Designing an antibody against an acyl carrier protein

The target is an acyl carrier protein from Bacteroidota: MENFKKTFDKLLIDTLGISQEDIKFDVHFTNDLGADSLDLVELTIEFEKVFKITIPDKDVEQLQTIGDVESYLKKQVELCLKY

The starting binder is an antibody Fv, made of heavy and light variable domains: VH: QVQLQESGPGLVAPSQSLSITCTVSGFSATSYHINWVRQPPGKGLEWLGMIWHRGNTEYNSALKSRLSISKDNSKSQVFLKMNSLHTDDTARYYCARSSAKFLRYWGQGTTVTVSS VL: DIVLTQSPASLSASVGETVTITCRASGNVDNVLAWYQQKQGKSPQLLVYYADRLLDGVPSRFSGSGSGTQYSLKINSLQPDDFGSYYCQHGDDKWTFGGGTKLEIK

Modelled complex:
Amino acid sequence: MENFKKTFDKLLIDTLGISQEDIKFDVHFTNDLGADSLDLVELTIEFEKVFKITIPDKDVEQLQTIGDVESYLKKQVELCLKY
Amino acid sequence: QVQLQESGPGLVAPSQSLSITCTVSGFSATSYHINWVRQPPGKGLEWLGMIWHRGNTEYNSALKSRLSISKDNSKSQVFLKMNSLHTDDTARYYCARSSAKFLRYWGQGTTVTVSS
Amino acid sequence: DIVLTQSPASLSASVGETVTITCRASGNVDNVLAWYQQKQGKSPQLLVYYADRLLDGVPSRFSGSGSGTQYSLKINSLQPDDFGSYYCQHGDDKWTFGGGTKLEIK
């Protein structure tokens, strides 16, 4: 998908109910955005669905900021496109 | 801590309009999506509508012509207005903060009685 | 619009029994289905989301299951604190609740 960033940002906005201005690389989901476990599960499922990937639970625990998730998804999408 | 509190008129005459305010607090980020749900005495939950954080609204199709949801971001307030009240509109009215799909945080609700 | 049909409308059971409440959707809701508990005089509380995921702090005697159009909430070893009403819910653009199930403890 050529519009990765547009799709990524839209999912964050719709799932978490945040604004475009909140989307910054070093923003923490729990500490800065107040996301709880339900928010994070919902976000993970939407990313898996839209980007057609699987995110193992062990990887989810390491994804604490918007930047963490963006970098992770870019890598996973690149791997899928390669094959 | 996320908190929602509804404030409404209590008693309203038929044919008049209802206005309820939802005050939201305890957020460390910008506003979330807010839903309105009502419950007539002894009956089930009825979704009325929602306002997305960006200000877009969606309404229960059966009630859409009588409903308006708006917000004031500077006051962290969301407003429900319902026109042309009937006695059937007597209910407890809740606001709730949601994710895109589920209602995580609920206010205590406020009872509105439409008396004729 | 999706319509959710809950059954039964009311249910009486004894402490220690296991009960099952069902929710049938008028179309595929793809596991986007939640269960709420409402104790008398209180606000609804989320128990289960995405059909089978328990919200943190919900006792493990509650479990959700189902897929497509058929969903269930099961309460094992019913406790006195479990009485009240239960609602299923689906949401995408428009949101809807099932008609509710009133659970009364004998």

Residues are numbered sequentially along each chain, not by an antibody scheme. Nothing here has been tested at the bench: the structures and all effects on binding are a model's predictions.

The site centres on a target helix that displays hydrophobic Leu38, Val41 and Ile45 beside acidic Glu42 and Glu46. The antibody's CDR-H3 loop meets Leu38 and both glutamates, while light Tyr49, Tyr50 and Arg53 lie along the same helix. CDR-H1 and CDR-H2 reach a second patch, from target Thr15 to Ser19. The target loop from Leu33 to Asp36 completes the site.

Each step mutates the template, meaning the best design so far, and is judged against it.

Step 1 makes heavy Tyr32→Phe in CDR-H1, and the variant is predicted to bind more tightly. The tyrosine forms a hydrogen bond with the backbone of target Leu33, whereas phenylalanine, lacking the hydroxyl, holds no lasting contact. The contacts do not explain the gain, but they show that a modelled hydrogen bond can be dispensable. Phe32 enters the template.

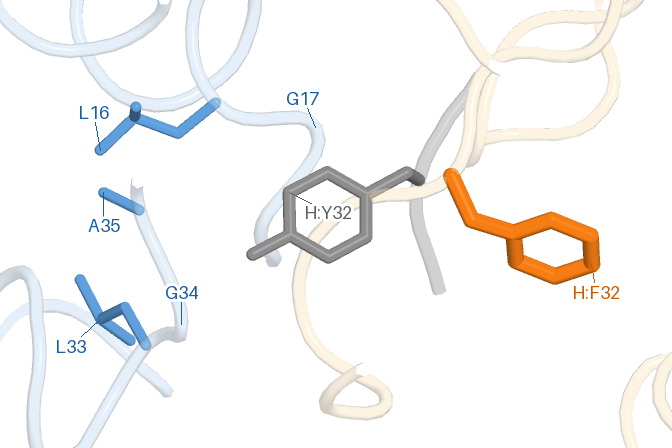
Heavy Tyr32→Phe, with the old side chain in gray, the new one in orange, and target Leu16, Gly17, Leu33, Gly34 and Ala35 in blue. These views use one predicted model apiece and draw its polar contacts as dashes; a bond that most other predictions lack is treated as absent in the text.

Step 2 tries light Arg53→Gln in CDR-L2, and computed binding goes down. Arginine rests against target Val41 and Ile45, and glutamine keeps neither contact. Arginine's long carbon stem probably serves as a hydrophobic surface here. New contacts from heavy Phe27 and His33 do not make up the difference, so Arg53 stays.

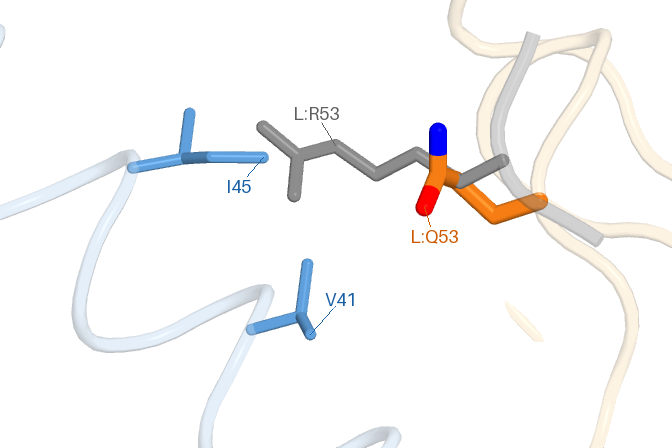
Light Arg53→Gln beside target Val41 and Ile45.

In step 3, light Asp56→Trp, also in CDR-L2, is predicted to weaken binding greatly. The aspartate has no persistent contact with the target, yet with tryptophan the antibody can no longer be placed reliably. No lost aspartate contact accounts for this; perhaps the bulky ring disturbs the loop. The mutation is dropped.

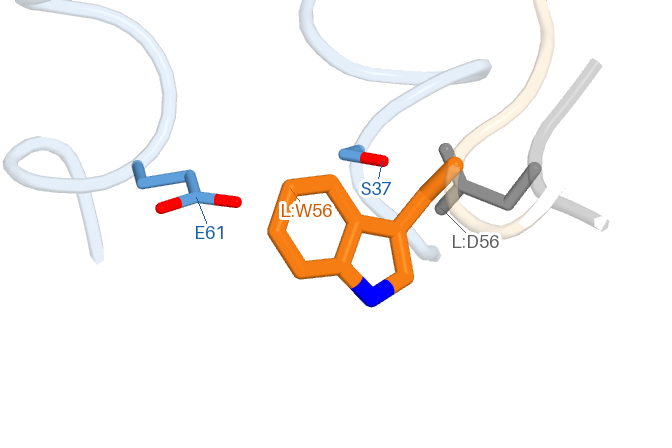
Light Asp56→Trp with target Ser37 and Glu61.

Step 4 combines heavy Phe27→Ser, Ser31→Lys and Arg54→Ser, and predicted affinity is higher. Position 27 has no stable contact before or after. At 31, an uninvolved serine becomes a lysine that forms a salt bridge with target Asp22 and leans on Leu33. At 54, a hydrogen bond to the backbone of target Ile13 gives way to a main-chain bond with Gly17. Meanwhile heavy His53 loses its packing against target Gly17 and Ile18. The salt bridge is an appealing explanation on an acidic surface, but no mutation is tested separately. All three join the template.

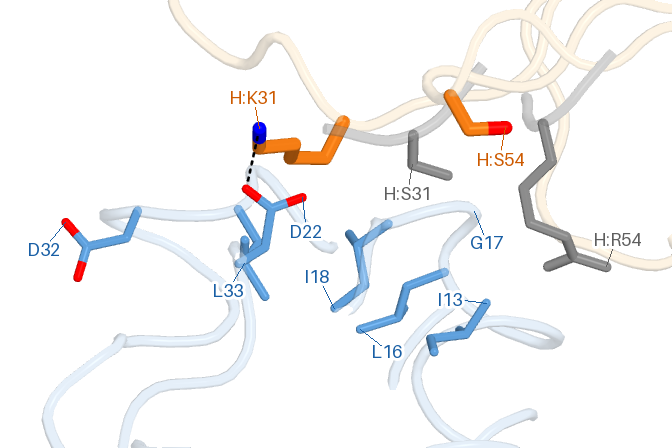
Heavy Ser31→Lys and Arg54→Ser among target residues including Ile13, Gly17, Asp22 and Leu33.

Step 5 moves to CDR-H3 with heavy Lys101→Phe, and computed binding goes down sharply. The lysine lies against target Glu42, bonds to it through its own backbone, and ends in a salt bridge with Glu46. Phenylalanine merely touches Glu46, offering a nonpolar ring to a carboxylate. That mismatch probably outweighs the packing gained by heavy His53 and Tyr105. The template keeps its lysine.

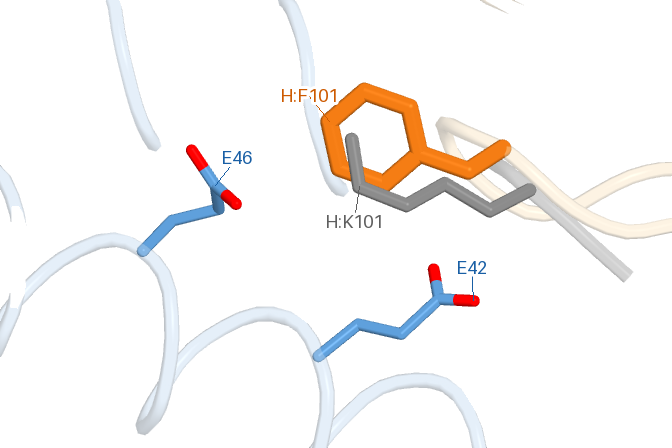
Heavy Lys101→Phe beside target Glu42 and Glu46.

Step 6 tries heavy Lys101→Tyr, which is predicted to bind more weakly. Tyrosine preserves the backbone bond and the packing at target Glu42, which may be why it costs less than phenylalanine. The missing contact is the salt bridge to Glu46, suggesting that the charge itself matters. Again lysine stays.

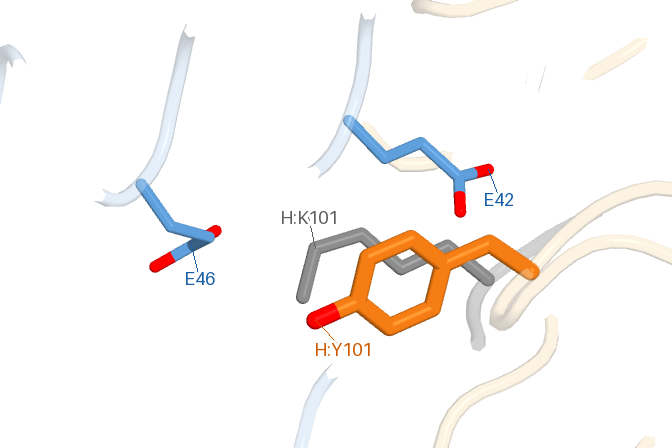
Heavy Lys101→Tyr beside target Glu42 and Glu46.

Step 7 brings together heavy Ser99→Lys, heavy Lys101→Arg and light Tyr49→Val, and predicted affinity is far lower. In the template, Ser99 donates a hydrogen bond to target Glu42, and both it and the framework residue Tyr49 touch target Leu38. The variant has no trustworthy binding geometry, so its contacts are unknown. Crowding at 99, an altered salt bridge at 101 and lost cover at 49 are all possible causes. None of the mutations is kept.

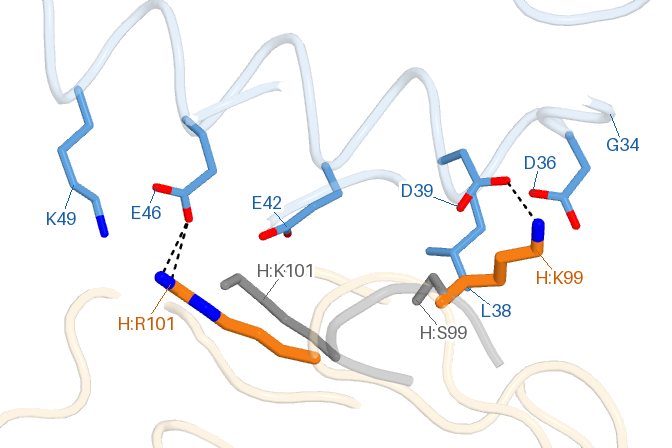
Heavy Ser99→Lys and Lys101→Arg with target residues including Leu38, Asp39, Glu42 and Glu46.

In step 8, heavy Ala29→Leu, His53→Arg and Lys101→Arg are together predicted to weaken binding severely. Beforehand, Ala29 has no regular partner and His53 only grazes target Gly17; afterwards, the whole arrangement is uncertain. This step shares Arg101 with step 7, hinting that arginine may not substitute for lysine, although the accompanying mutations prevent a firm conclusion. The template is unchanged.

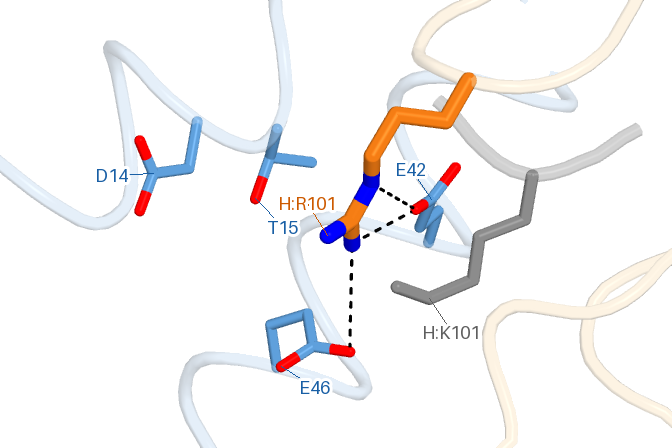
Heavy Lys101→Arg with target Asp14, Thr15, Glu42 and Glu46.

Step 9 makes heavy Ala100→Asn, heavy Phe102→Leu and light Arg53→Phe, and the variant is predicted to bind much more weakly. Each original residue touches the target: Ala100 at Thr15 and Glu42, Phe102 at Leu38 and Glu42, and Arg53 at Ile45. No dependable complex emerges, so the loss cannot be traced to one position. The set is discarded.

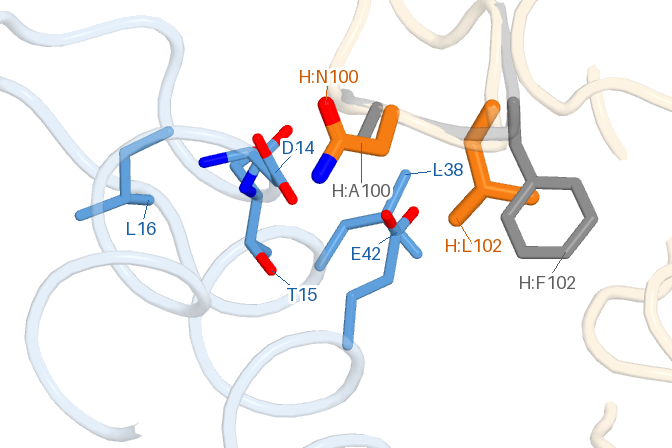
Heavy Ala100→Asn and Phe102→Leu, laid onto the template's pose, near target Thr15, Leu38 and Glu42.

Step 10 tests heavy Phe102→His alone, and computed binding goes down steeply. Histidine stays against target Glu42 and even adds a hydrogen bond to it, but gives up phenylalanine's contact with Leu38. Heavy Lys31 also parts from target Leu33, and heavy Arg97 from the backbone of target Gly34. A larger, nonpolar ring appears to seat this loop better, and Phe102 remains.

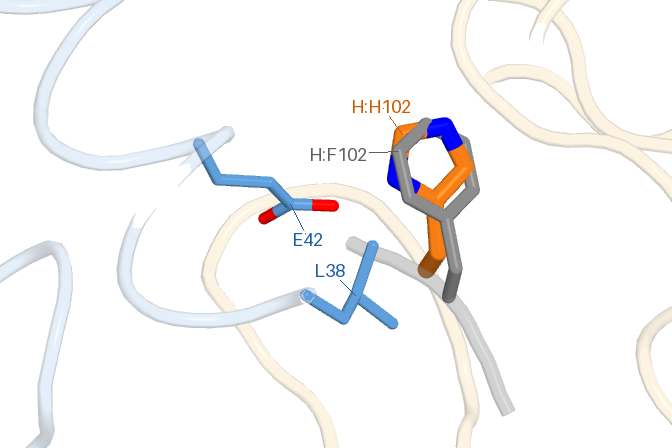
Heavy Phe102→His beside target Leu38 and Glu42.

Step 11 makes the opposite exchange in CDR-H1, heavy His33→Phe, and is predicted to strengthen binding. Histidine only brushes target Thr15, Leu16 and Gly17, whereas phenylalanine settles against them. Glycine has no side chain, so this helix end plausibly offers a shallow surface suited to a flat hydrophobic ring. Heavy Arg104 also gains a salt bridge with target Asp36. Phe33 is carried forward.

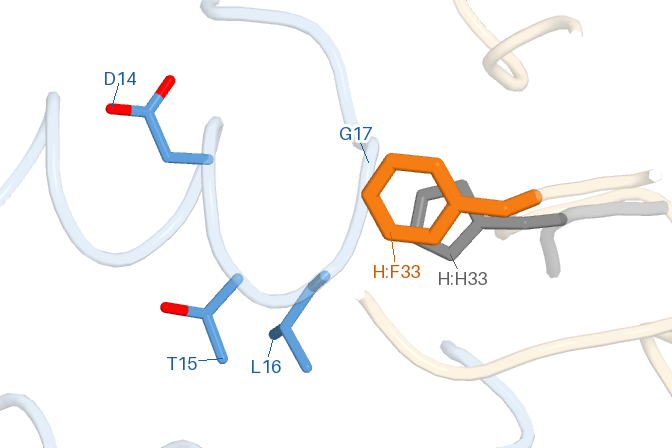
Heavy His33→Phe with target Asp14, Thr15, Leu16 and Gly17.

In step 12, heavy His53→Tyr leaves predicted affinity about the same. Both residues bond to target Gly17 from backbone to backbone, which needs neither ring in particular. Heavy Trp52 and Ser54 gain contacts with Gly17, while heavy Arg104 loses target Asp36 and light Arg53 loses target Val41. These shifts may cancel out. The template is left as it is.

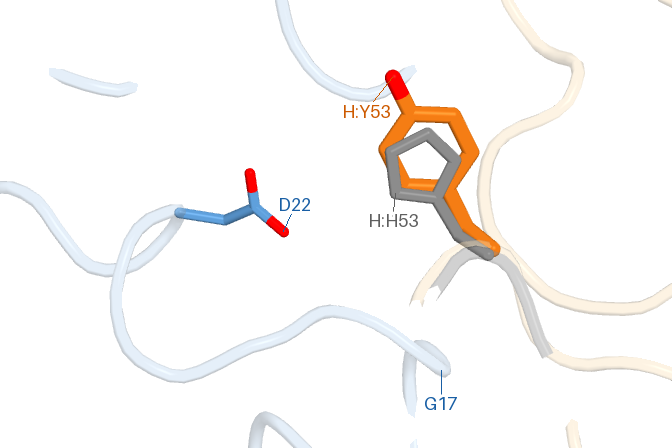
Heavy His53→Tyr with target Gly17 and Asp22.

Step 13 makes light Leu55→Ala in CDR-L2, and computed binding is essentially unchanged. Neither side chain engages the target in a sustained way, which is consistent with a tolerant position. The template is not updated.

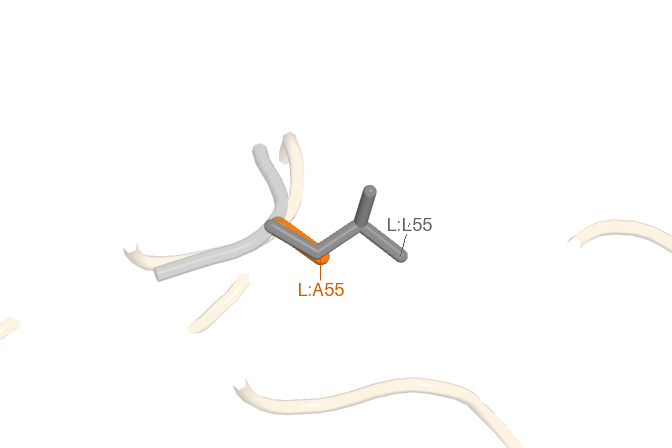
Light Leu55→Ala, with no target residue near enough to draw.

Step 14 introduces heavy Ala100→Pro, and predicted affinity is much lower. Proline still touches target Thr15, but alanine's backbone hydrogen bond to Glu42 disappears. Proline has no amide hydrogen to donate, and its ring restricts the main chain, so both the bond and the loop's shape probably suffer. In keeping with that, heavy Lys101 stops packing against target Glu42 and heavy Arg97 loses its bond to target Gly34. Proline is rejected.

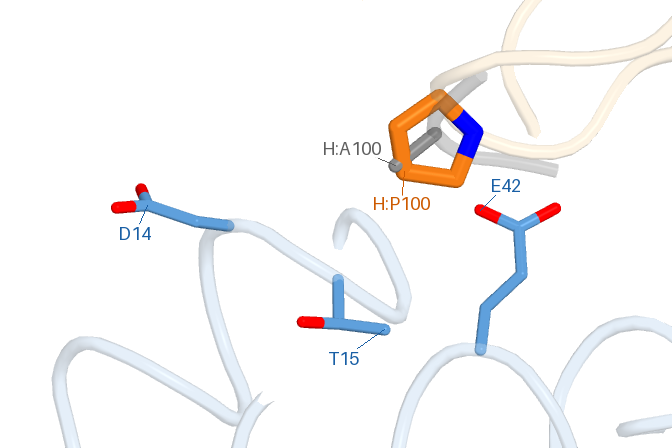
Heavy Ala100→Pro with target Asp14, Thr15 and Glu42.

In step 15, heavy Ser99→Asn is predicted to weaken binding. Asparagine keeps a hydrogen bond to target Glu42 and adds one to Asp39, and further contacts appear elsewhere. However, serine's contact with target Leu38 goes, and heavy Phe102 comes away from Glu42. The space seems to suit a small residue, whatever extra bonds a larger one offers. Ser99 is retained.

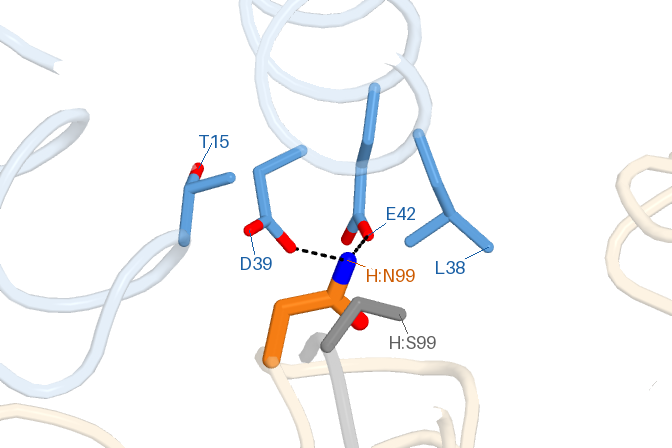
Heavy Ser99→Asn among target Thr15, Leu38, Asp39 and Glu42.

Step 16 makes heavy Lys101→Gly, and the variant is predicted to bind far more weakly. Glycine has no side chain to lay along target Glu42 or pair with Glu46, and it may also loosen CDR-H3. This is inference, since the variant's placement is too uncertain to read. Lysine remains in the template.

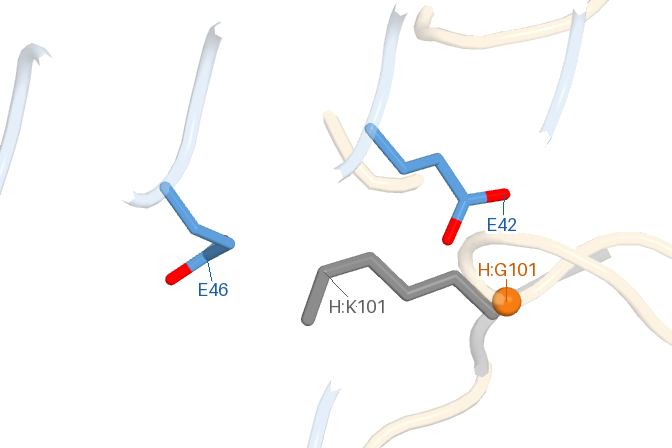
Heavy Lys101→Gly, laid onto the template's pose, with target Glu42 and Glu46.

Step 17 combines heavy Ser28→Asp, Phe33→Trp and Tyr105→Arg, and computed binding goes down. Ser28 skims target Asp32, Leu33 and Gly34, while aspartate makes no lasting contact, perhaps because like charges repel. Tryptophan keeps target Leu16 and Gly17 but trades Thr15 for Asp14. Arg105 loses tyrosine's hydrogen bond to target Asp36 and forms no salt bridge in its place. Heavy Arg97 and Lys101 lose contacts too. Any of the mutations could be responsible, and none is adopted.

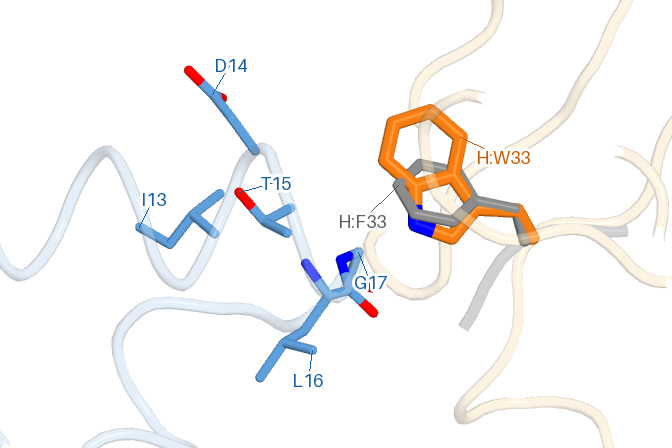
Heavy Phe33→Trp beside the target stretch from Ile13 to Gly17.

Step 18 combines heavy His53→Tyr, heavy Ala100→Arg and light Leu55→Ala, and the variant is predicted to bind more tightly. Tyr53 keeps the main-chain bond to target Gly17, and Ala55 still has no steady partner. Like alanine, Arg100 touches target Thr15 and bonds to Glu42 through its backbone. Heavy Trp52 and Ser54 gain contacts with Gly17, as they do in step 12. Because the other two mutations are neutral singly, arginine may be the contributor, perhaps through general attraction to the acidic surface. It shows no salt bridge and is never tested alone, however, so the credit belongs to the combination. All three are kept.

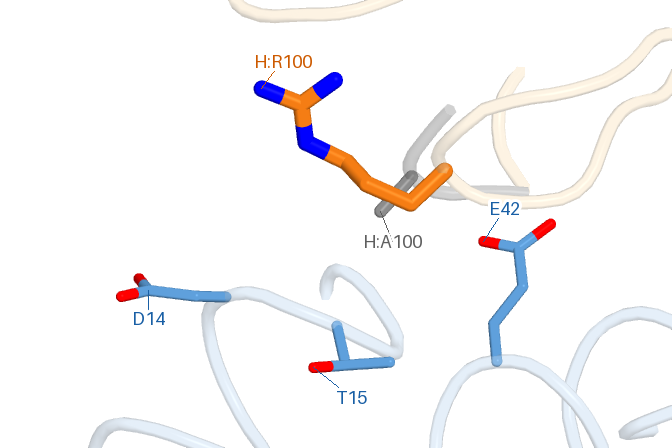
Heavy Ala100→Arg with target Asp14, Thr15 and Glu42.

The design from step 18 is the best overall: VH: QVQLQESGPGLVAPSQSLSITCTVSGSSATKFFINWVRQPPGKGLEWLGMIWYSGNTEYNSALKSRLSISKDNSKSQVFLKMNSLHTDDTARYYCARSSRKFLRYWGQGTTVTVSS VL: DIVLTQSPASLSASVGETVTITCRASGNVDNVLAWYQQKQGKSPQLLVYYADRLADGVPSRFSGSGSGTQYSLKINSLQPDDFGSYYCQHGDDKWTFGGGTKLEIK

It carries heavy Phe27→Ser, Ser31→Lys, Tyr32→Phe, His33→Phe, His53→Tyr, Arg54→Ser and Ala100→Arg, together with light Leu55→Ala. Its predicted affinity is far higher than that of the starting design, though confidence in the modelled interface is only moderate. In this complex heavy Lys31 rests on target Ile18 and Leu33, without the Asp22 salt bridge seen in step 4.

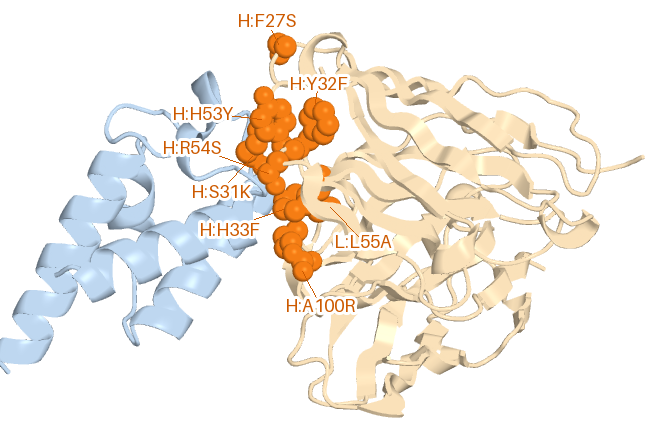
The whole final complex, with the target in pale blue, the binder in pale orange, and side chains that differ from the start as orange spheres.

The predictions favor a binder whose CDR-H3 fits closely around target Leu38, Glu42 and Glu46. On the heavy chain, that means a small hydrogen-bonding serine at 99, a residue with a free backbone amide at 100, lysine at 101 and a hydrophobic phenylalanine at 102. Heavy Arg97 and Arg104 add charge pairing with target Asp36, although neither is varied here.

Around that core, the predictions favor phenylalanine at heavy 33 over target Thr15 to Gly17, a CDR-H2 backbone that can bond to Gly17, and a long arginine at light 53, near the tyrosines that cover the helix's hydrophobic face. They disfavor removing the charge at heavy 101, placing proline at heavy 100 or tryptophan at light 56, and giving up packing at heavy 99 or 102 for an extra hydrogen bond.